User: The target is the transcriptional activator HlyU from Alphaproteobacteria: MAGFFSNLFGGGNKDGRPAPAETVEYNGYHITPEPLADGGQFRIAALIECDVGGERKSHQLIRADVLSDYDAAVEASLSKARQAIDQQGTALFD

The starting antibody Fv, numbered sequentially along each chain (H: heavy, L: light, target residues unprefixed), is: VH: QVQLVQSGAEVKKPGASVKVSCKASGYTSKSYLIHWVRQAPGQGLEWMGYINPNGGITKYNEKFKGKATMTSDTSASTAYMELSSLRSDDTAVYYCARAELGTLYLDYWGQGTTVTVSS VL: DIVMTQSPSTLSASVGDRVTITCKASQSIVNLLAWYQQKPGKAPKLLISDASRLQSGVPSRFSGSGSGTEFTLTISSLQPDDFATYFCQQYGELPPTFGQGTKLEIK

Modelled complex:
């Protein structure tokens, strides 16, 4: 379904970024897609979190590519986050 | 300049093993995966898996689990793929290729290694 | 596994022609698609990543478009060097899969 691809309806936060999408669990990691508003488009981005050795670790994934459709940007952000987790494991947090 | 140089062509009999090497140069390997892709004669491309040389994490296409074993030697900047229990339908060109961490598209490719399995 | 279907399988064209090759995914891959060129006896060469991002050193006559399930590679004015086989590759989910290829031949 096509809709508005901006924060005009309250999707952004105070720094102009859209609100994060729902957090997804993947292989013991928590992925929160958070596409970034970028000139009328959305930059692929996600927060990746995991408990490592009793300490909560986080990694901010930000990609160069942008998409005009917000829901597509969320899906791409999740896919890129899963790829980063698969390829690096906990070394992602180093 | 980025280069991936593979070992030479191999002729094997069914049941044998082969180990293909892929020596990388011209870049810092810690930010890149090495993937393996096969191309049977006259056919398209099949992804076999990847290895992250930093730490040795591997991911295999389910089709090739138990057939292929991917390893790396970081000190030699070389990735390896061993194929076991060769059959005639393992005859193909095997490519190594590089991908940046965080993606799975292949920006530089080795020249390919032809493995021929014939009885 | 996501099936990538290319069309046409073979395309005959002349130097100077505009050529479009299509790749269709069996499910949405968003923009996670690459295009490769392969000449006989050679390894594939990456042309385009993320559906539309032209790789360094690739001539600007190559362009890519699409999202979701349908993608195109366009060559705006064919050159002699462009006669080759072209593959798409999805990487939206594992395993990455390739289209069967489109052979671009001289008419």
């Amino acid at each position: 379904m096509a809709g508005f691809f901006s924060n005009l309806f309250g999707g952004g936060n105070k720094d102009g970024r859209p609100a994060p999408a729902e957090t997804v669990e993947y292989n013991g990691y928590h992925i929160t897609p958070e596409p970034l508003a970028d000139g009328g488009q959305f930059r692929i981005a996600a927060l990746i979190e995991c408990d490592v050795g009793g300490e909560r670790k986080s990694h901010q994934l930000i990609r160069a590519d942008v998409l005009s459709d917000y829901d597509a940007a969320v899906e791409a952000s999740l896919s890129k986050a899963r790829q980063a987790i698969d390829q690096q494991g906990t070394a992602l947090f180093d | 300049q980025v280069q991936l140089v593979q070992s030479g062509a191999e002729v094997k009999k069914p049941g044998a093993s082969v180990k293909v090497s892929c020596k990388a140069s011209g870049y810092t390997s810690k930010s890149y995966l090495i993937h393996w892709v096969r191309q049977a004669p006259g056919q398209g491309l099949e992804w076999m898996g990847y290895i992250n040389p930093n730490g040795g994490i591997t991911k295999y296409n389910e089709k090739f689990k138990g057939k292929a074993t991917m390893t790396s030697d970081t000190s030699a900047s070389t990735a390896y793929m061993e194929l076991s229990s060769l059959r005639s339908d393992d005859t193909a060109v095997y490519y190594c290729a590089r991908a940046e961490l965080g993606t799975l598209y292949l920006d530089y490719w080795g020249q390919g290694t032809t493995v021929t399995v014939s009885s | 596994d996501i099936v990538m279907t290319q069309s046409p399988s073979t395309l005959s064209a002349s130097v100077g022609d505009r050529v479009t090759i299509t790749c269709k995914a069996s499910q949405s891959i968003v923009n996670l698609l690459a295009w490769y060129q392969q000449k006989p006896g050679k390894a594939p060469k990456l042309l385009i990543s993320d559906a539309s991002r032209l790789q360094s050193g690739v001539p600007s006559r190559f362009s890519g478009s699409g999202s979701g399930t349908e993608f195109t590679l366009t060559i705006s004015s064919l050159q002699p060097d462009d006669f080759a086989t072209y593959f798409c590759q999805q990487y939206g989910e594992l395993p990455p899969t390739f289209g069967q290829g489109t052979k671009l031949e001289i008419k």

Model: Every structure and binding outcome here is a computed prediction about the interface, not a measurement.

User: The first candidate combines H:Y50→N, L:S28→V and L:G92→R. H:Y50 rests against Q87, L:S28 has no steady contact, and L:G92 grazes S79. Should this combination be avoided?

Model: Yes, predicted binding drops, and the antibody has no reliable placement on the target. Losing the ring against Q87 may matter, but the edits cannot be separated. The starting design remains the incumbent.

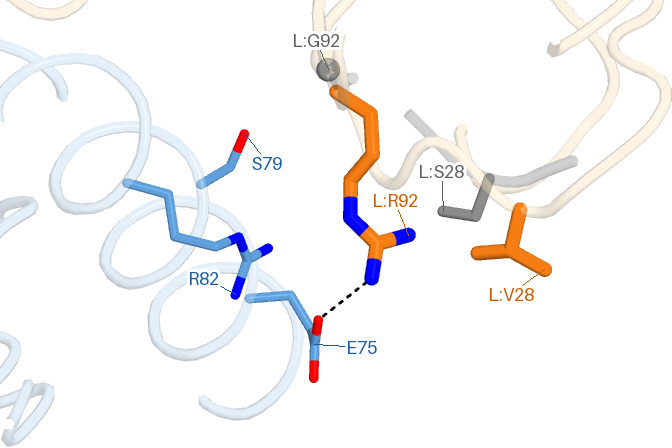
L:G92→R and L:S28→V near E75, S79 and R82, with old side chains gray, new ones orange and target residues blue. Throughout, dashed lines are the polar contacts of just the one model drawn; the discussion ignores those that don't recur across predictions.

User: H:E100 only brushes Q87. Does H:E100→R make a weaker or stronger partner?

Model: Neither, by prediction. Arginine also just brushes Q87, which may explain why reversing the charge matters little. Elsewhere, L:R53 gains a salt bridge with D65 while L:D50 loses its bridge with K80. The edit is not kept.

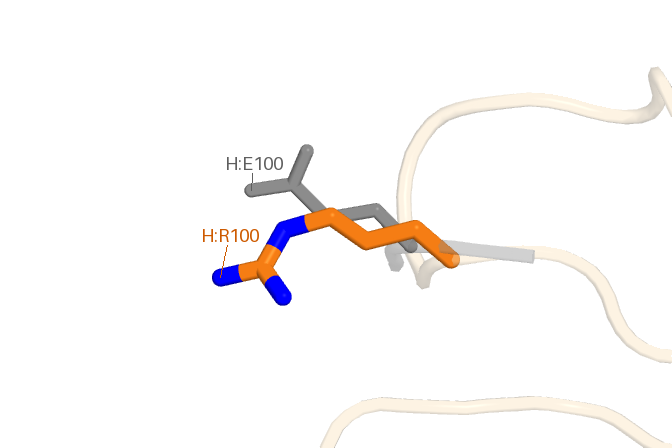
H:E100→R, with no target residue close enough to draw.

User: H:I57 lies against Q87 and Q88. Any binding penalty from H:I57→T?

Model: Yes, a predicted penalty, and the bound arrangement becomes uncertain. Threonine is smaller and more polar, so it probably covers those glutamines less well.

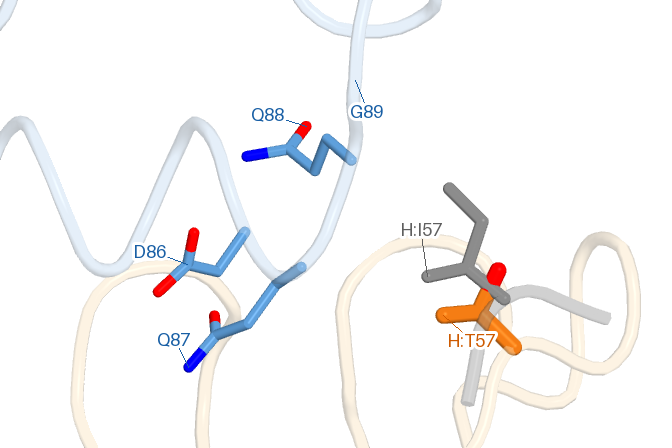
H:I57→T near D86, Q87, Q88 and G89.

User: H:I57→Y puts a ring at that same contact. Is it worse at binding than the incumbent?

Model: Yes, it is modelled as worse, again without a dependable pose. Extra bulk does not appear to substitute for isoleucine's compact, nonpolar shape.

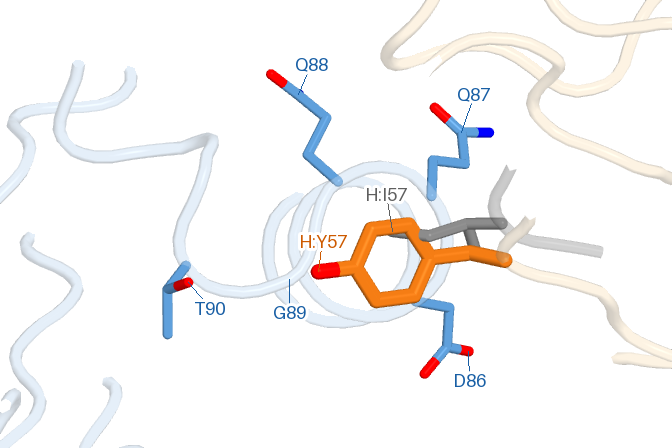
H:I57→Y beside the target stretch from D86 to T90.

User: I only have budget for variants that improve binding. H:L33 touches Q87; does H:L33→Y qualify?

Model: It doesn't; computed binding goes down. No trustworthy pose emerges, so crowding of Q87 by the larger ring is only a possible explanation.

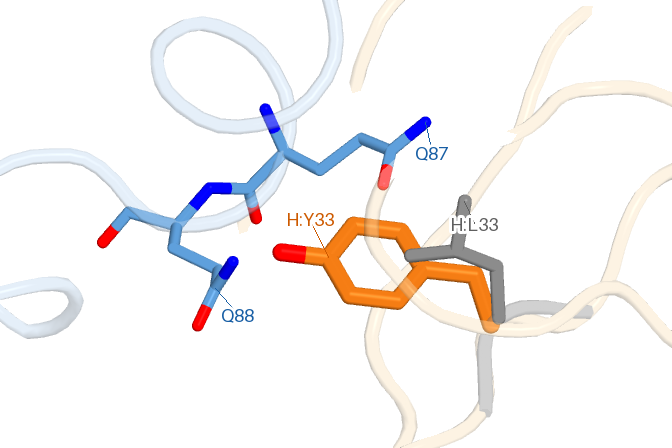
H:L33→Y laid onto the earlier design's pose, near Q87 and Q88.

User: L:G92 makes only glancing contact with S79. Should L:G92→F be avoided?

Model: No, it greatly boosts predicted binding. Phenylalanine settles against S79, and its backbone hydrogen-bonds to that residue. The ring probably covers helix surface that glycine leaves bare, and replacing flexible glycine may also steady the loop. This becomes the incumbent.

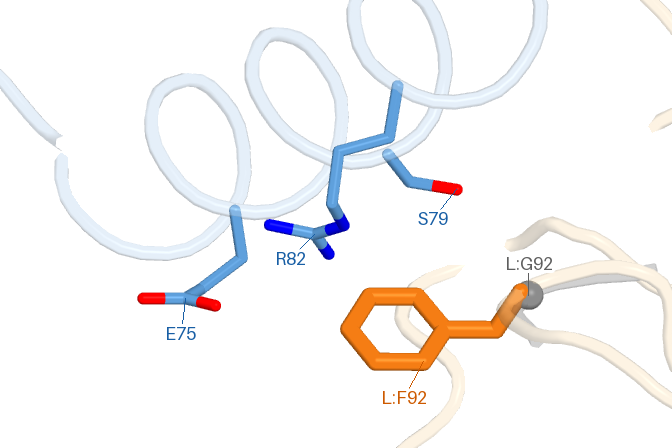
L:G92→F near E75, S79 and R82.

User: On that background, H:I57 still meets Q87 and Q88. Is the H:I57→R candidate a weaker or stronger partner?

Model: Weaker, the prediction suggests. Arginine hydrogen-bonds to the D86 backbone and lies along Q88 and G89, but the packing against Q87 goes, as does the bridge between L:D50 and K80. Isoleucine's fit seems worth more than the added polar contact.

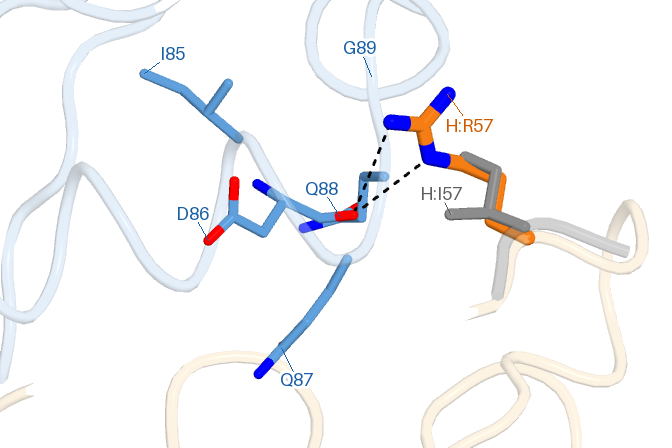
H:I57→R beside the target stretch from I85 to G89.

User: H:G102 hydrogen-bonds to Q87 through its backbone. Any penalty from H:G102→D?

Model: None is predicted, and no bonus either. Aspartate keeps that bond, contacts A84 and forms a salt bridge with R63. L:R53 also pairs with D65, while L:D50 loses K80. The gains and losses may cancel, and glycine stays.

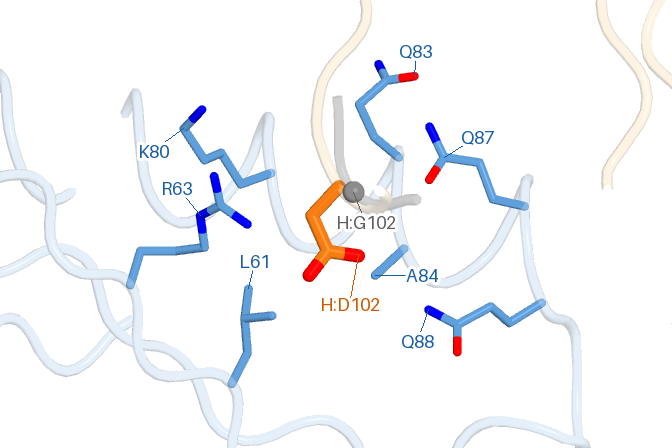
H:G102→D with target residues including R63, K80, A84 and Q87.

User: L:V30 sits against A72 and E75. Is L:V30→S worse at binding than the incumbent?

Model: No, it is computed to be equivalent. Serine hydrogen-bonds to the A72 backbone and touches A76, while L:S28 gains a hydrogen bond to E75. Polar contacts apparently compensate for valine's packing without surpassing it, so the incumbent stands.

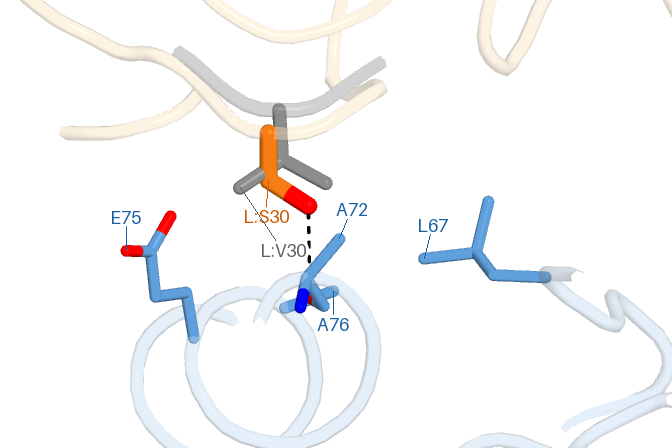
L:V30→S near L67, A72, E75 and A76.

User: Next come L:V30→W, L:N31→L and L:F92→R together. The old residues contact A72 and E75, L67, and S79, respectively. Does this candidate earn a place in my budget?

Model: It doesn't; expected binding falls. Tryptophan spreads over L67, E75, A76 and S79, and leucine retains L67. Arginine bridges to E75, with backbone hydrogen bonds to S79 and Q83. K80 gains contacts with H:G102 and L:L32 but loses its bridge to L:D50, and the backbone bonds from H:T103 to Q87 and L:Y91 to Q83 disappear. The interface may be shifting unfavorably, though no single edit can be blamed.

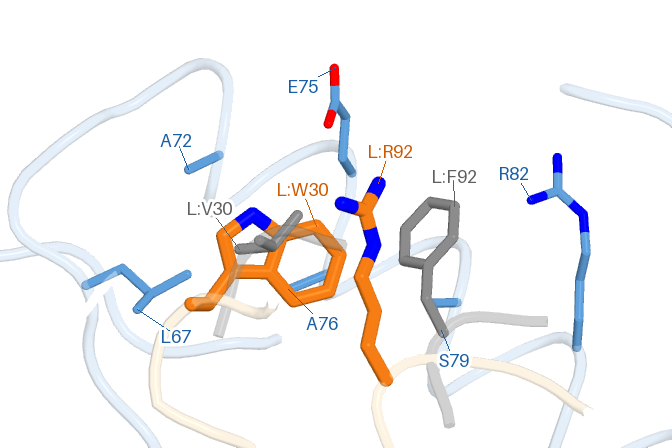
L:V30→W and L:F92→R with target residues including L67, E75, A76 and S79.

User: H:T103, in the third heavy-chain binding loop, makes a backbone hydrogen bond to Q87. Should I avoid H:T103→D?

Model: No, it improves modelled binding. Aspartate gives up that bond but forms salt bridges with R63 and K80. A negative charge likely suits the space between these positive side chains. The edit is carried forward.

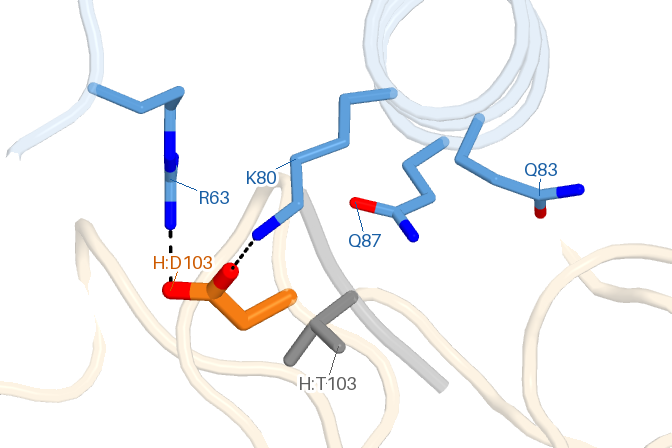
H:T103→D near R63, K80, Q83 and Q87.

User: L:F92 has packing and a backbone hydrogen bond with S79. Does L:F92→Y give a weaker or stronger partner?

Model: Apparently neither, as modelled. Tyrosine preserves those contacts, and H:D103 now also presses against K80. The hydroxyl seems to add little to what the ring provides, so phenylalanine stays.

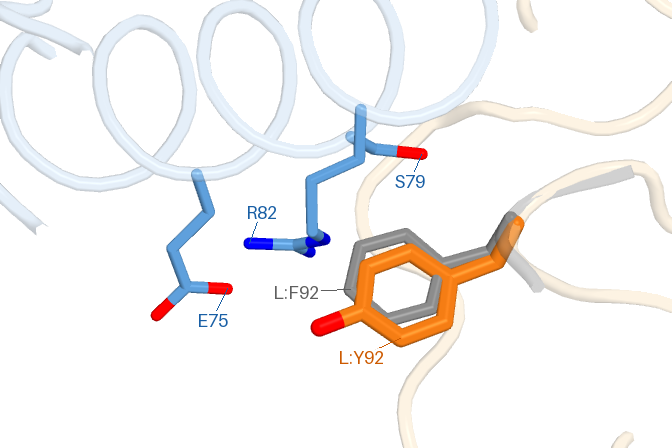
L:F92→Y near E75, S79 and R82.

User: L:L94 scarcely reaches Q83 and D86. Is there a binding cost to L:L94→R?

Model: None; it's a predicted bonus. Arginine forms a salt bridge with D86, and H:D103 picks up a backbone hydrogen bond to Q87. The longer, positive side chain probably exploits a charge that leucine cannot. This is the new incumbent.

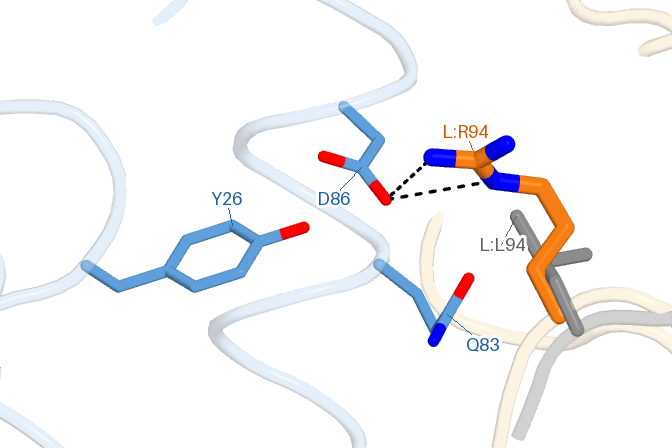
L:L94→R near Y26, Q83 and D86.

User: Consider H:Y50→Q, H:G102→S and H:D103→W. Each old residue contacts Q87, and H:D103 also bridges R63 and K80. Is this candidate worse than the incumbent?

Model: Yes, predicted binding is far worse, with no convincing bound arrangement. Removing the charge at H:103 and the ring at H:50 are both plausible causes, but neither is isolated.

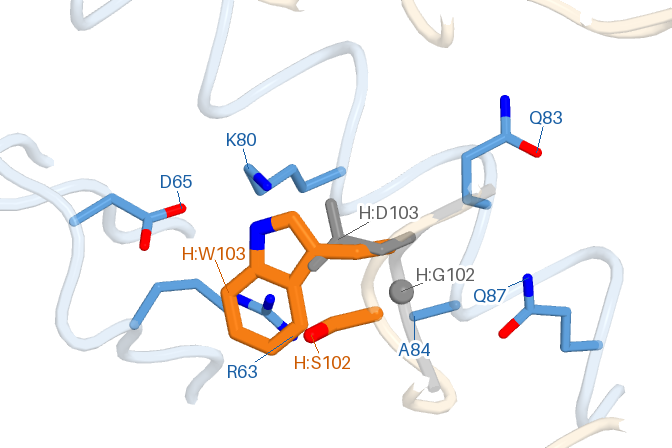
H:G102→S and H:D103→W laid onto the earlier design's pose, near R63, K80 and Q87.

User: H:G102 has its backbone bond to Q87, H:L104 leans on Q83, and L:D50 sits near the likewise negative D65. Do H:G102→Y, H:L104→N and L:D50→E together qualify for my budget?

Model: They qualify; computed binding goes up. Tyrosine keeps the Q87 bond and covers L61, R63 and A84, while asparagine hydrogen-bonds to Q83 and Q87. Glutamate touches D65, with the like charges still close. Backbone bonds from H:L101 to R63 and H:D103 to Q87 are lost. Broader packing and amide pairing may outweigh those losses, but the credit belongs to the set, which joins the incumbent.

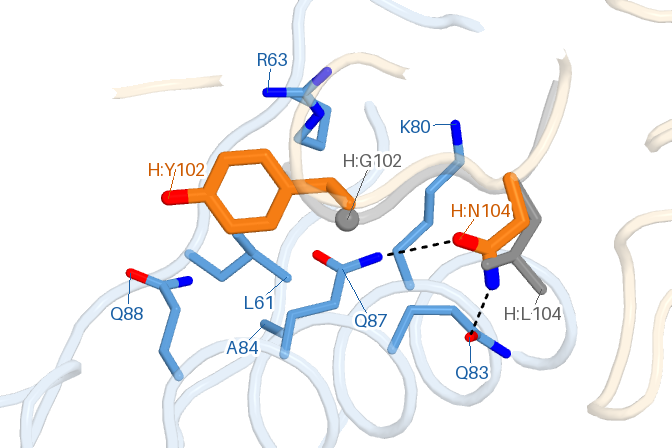
H:G102→Y and H:L104→N with target residues including L61, R63, Q83, A84 and Q87.

User: H:Y50→S, H:Y102→N and H:N104→Q replace the ring on Q87, the ring over L61, R63 and A84, and the amide bonded to Q83 and Q87. Should this set be avoided?

Model: Yes, predicted binding drops sharply, and the antibody cannot be placed with confidence. Small polar residues may fail to replace the rings' packing, and glutamine's extra length may misalign the amide. Their separate effects are unknown.

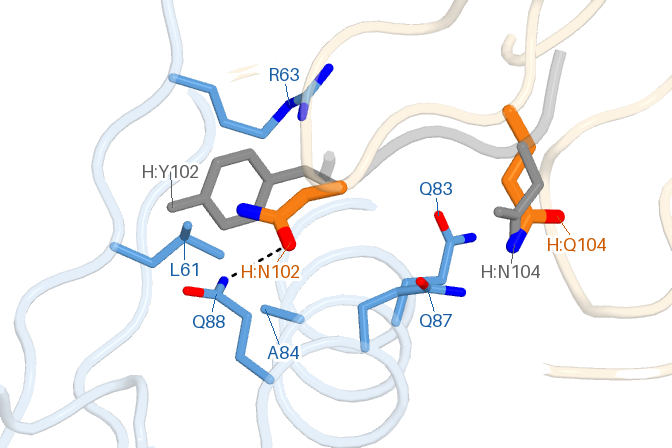
H:Y102→N and H:N104→Q with target residues including L61, R63, Q83 and Q87.

User: H:Y50→F removes just the hydroxyl from the ring against Q87. Weaker or stronger?

Model: Neither, it appears from the prediction. Phenylalanine lies against Q87 and also D86, suggesting that the hydroxyl is dispensable. The incumbent keeps tyrosine.

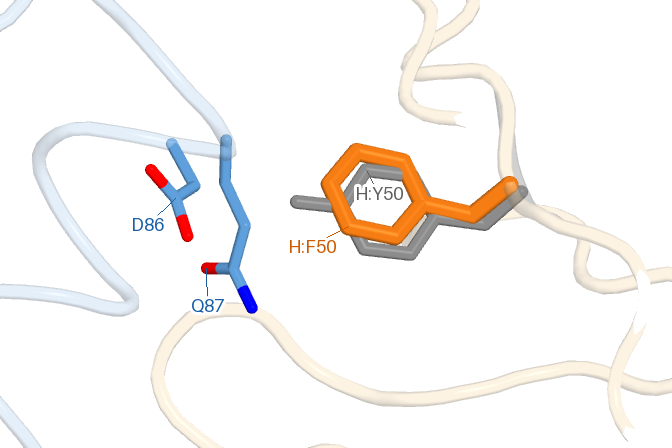
H:Y50→F near D86 and Q87.

User: Which design ranks best overall?

Model: The one carrying L:G92→F, H:T103→D, L:L94→R, H:G102→Y, H:L104→N and L:D50→E. It is predicted to bind far better than the start, with a confidently modelled interface.

Its sequence is: VH: QVQLVQSGAEVKKPGASVKVSCKASGYTSKSYLIHWVRQAPGQGLEWMGYINPNGGITKYNEKFKGKATMTSDTSASTAYMELSSLRSDDTAVYYCARAELYDNYLDYWGQGTTVTVSS VL: DIVMTQSPSTLSASVGDRVTITCKASQSIVNLLAWYQQKPGKAPKLLISEASRLQSGVPSRFSGSGSGTEFTLTISSLQPDDFATYFCQQYFERPPTFGQGTKLEIK

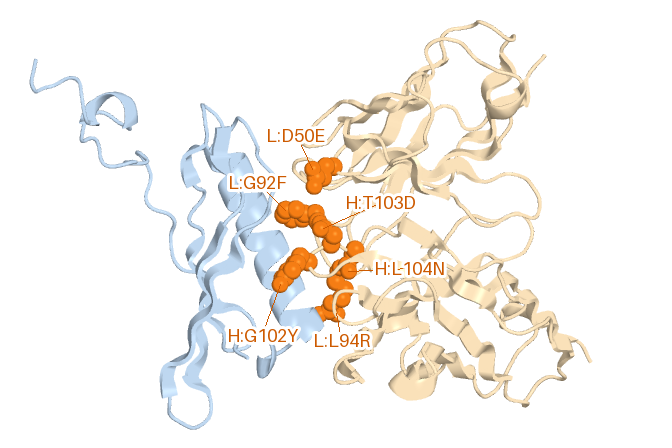
The whole final complex, with the target pale blue, the binder pale orange and side chains that differ from the start as orange spheres.

User: What does this target want from a binder?

Model: The predictions favor an aromatic ring at L:92 against S79, a negative side chain at H:103 between R63 and K80, and a positive one at L:94 facing D86. Single edits support each of these. Tyrosine at H:102, asparagine at H:104 and glutamate at L:50 are favored only as a group.

Q87 is the hub of the heavy-chain contacts. Around it, the predictions favor keeping leucine at H:33, isoleucine at H:57 and probably a ring at H:50, although that ring is only ever removed alongside other edits. They disfavor tyrosine at H:33 and threonine, tyrosine or arginine at H:57. They also caution against adding contacts at the expense of existing ones, since even a new salt bridge can accompany flat or lower modelled binding.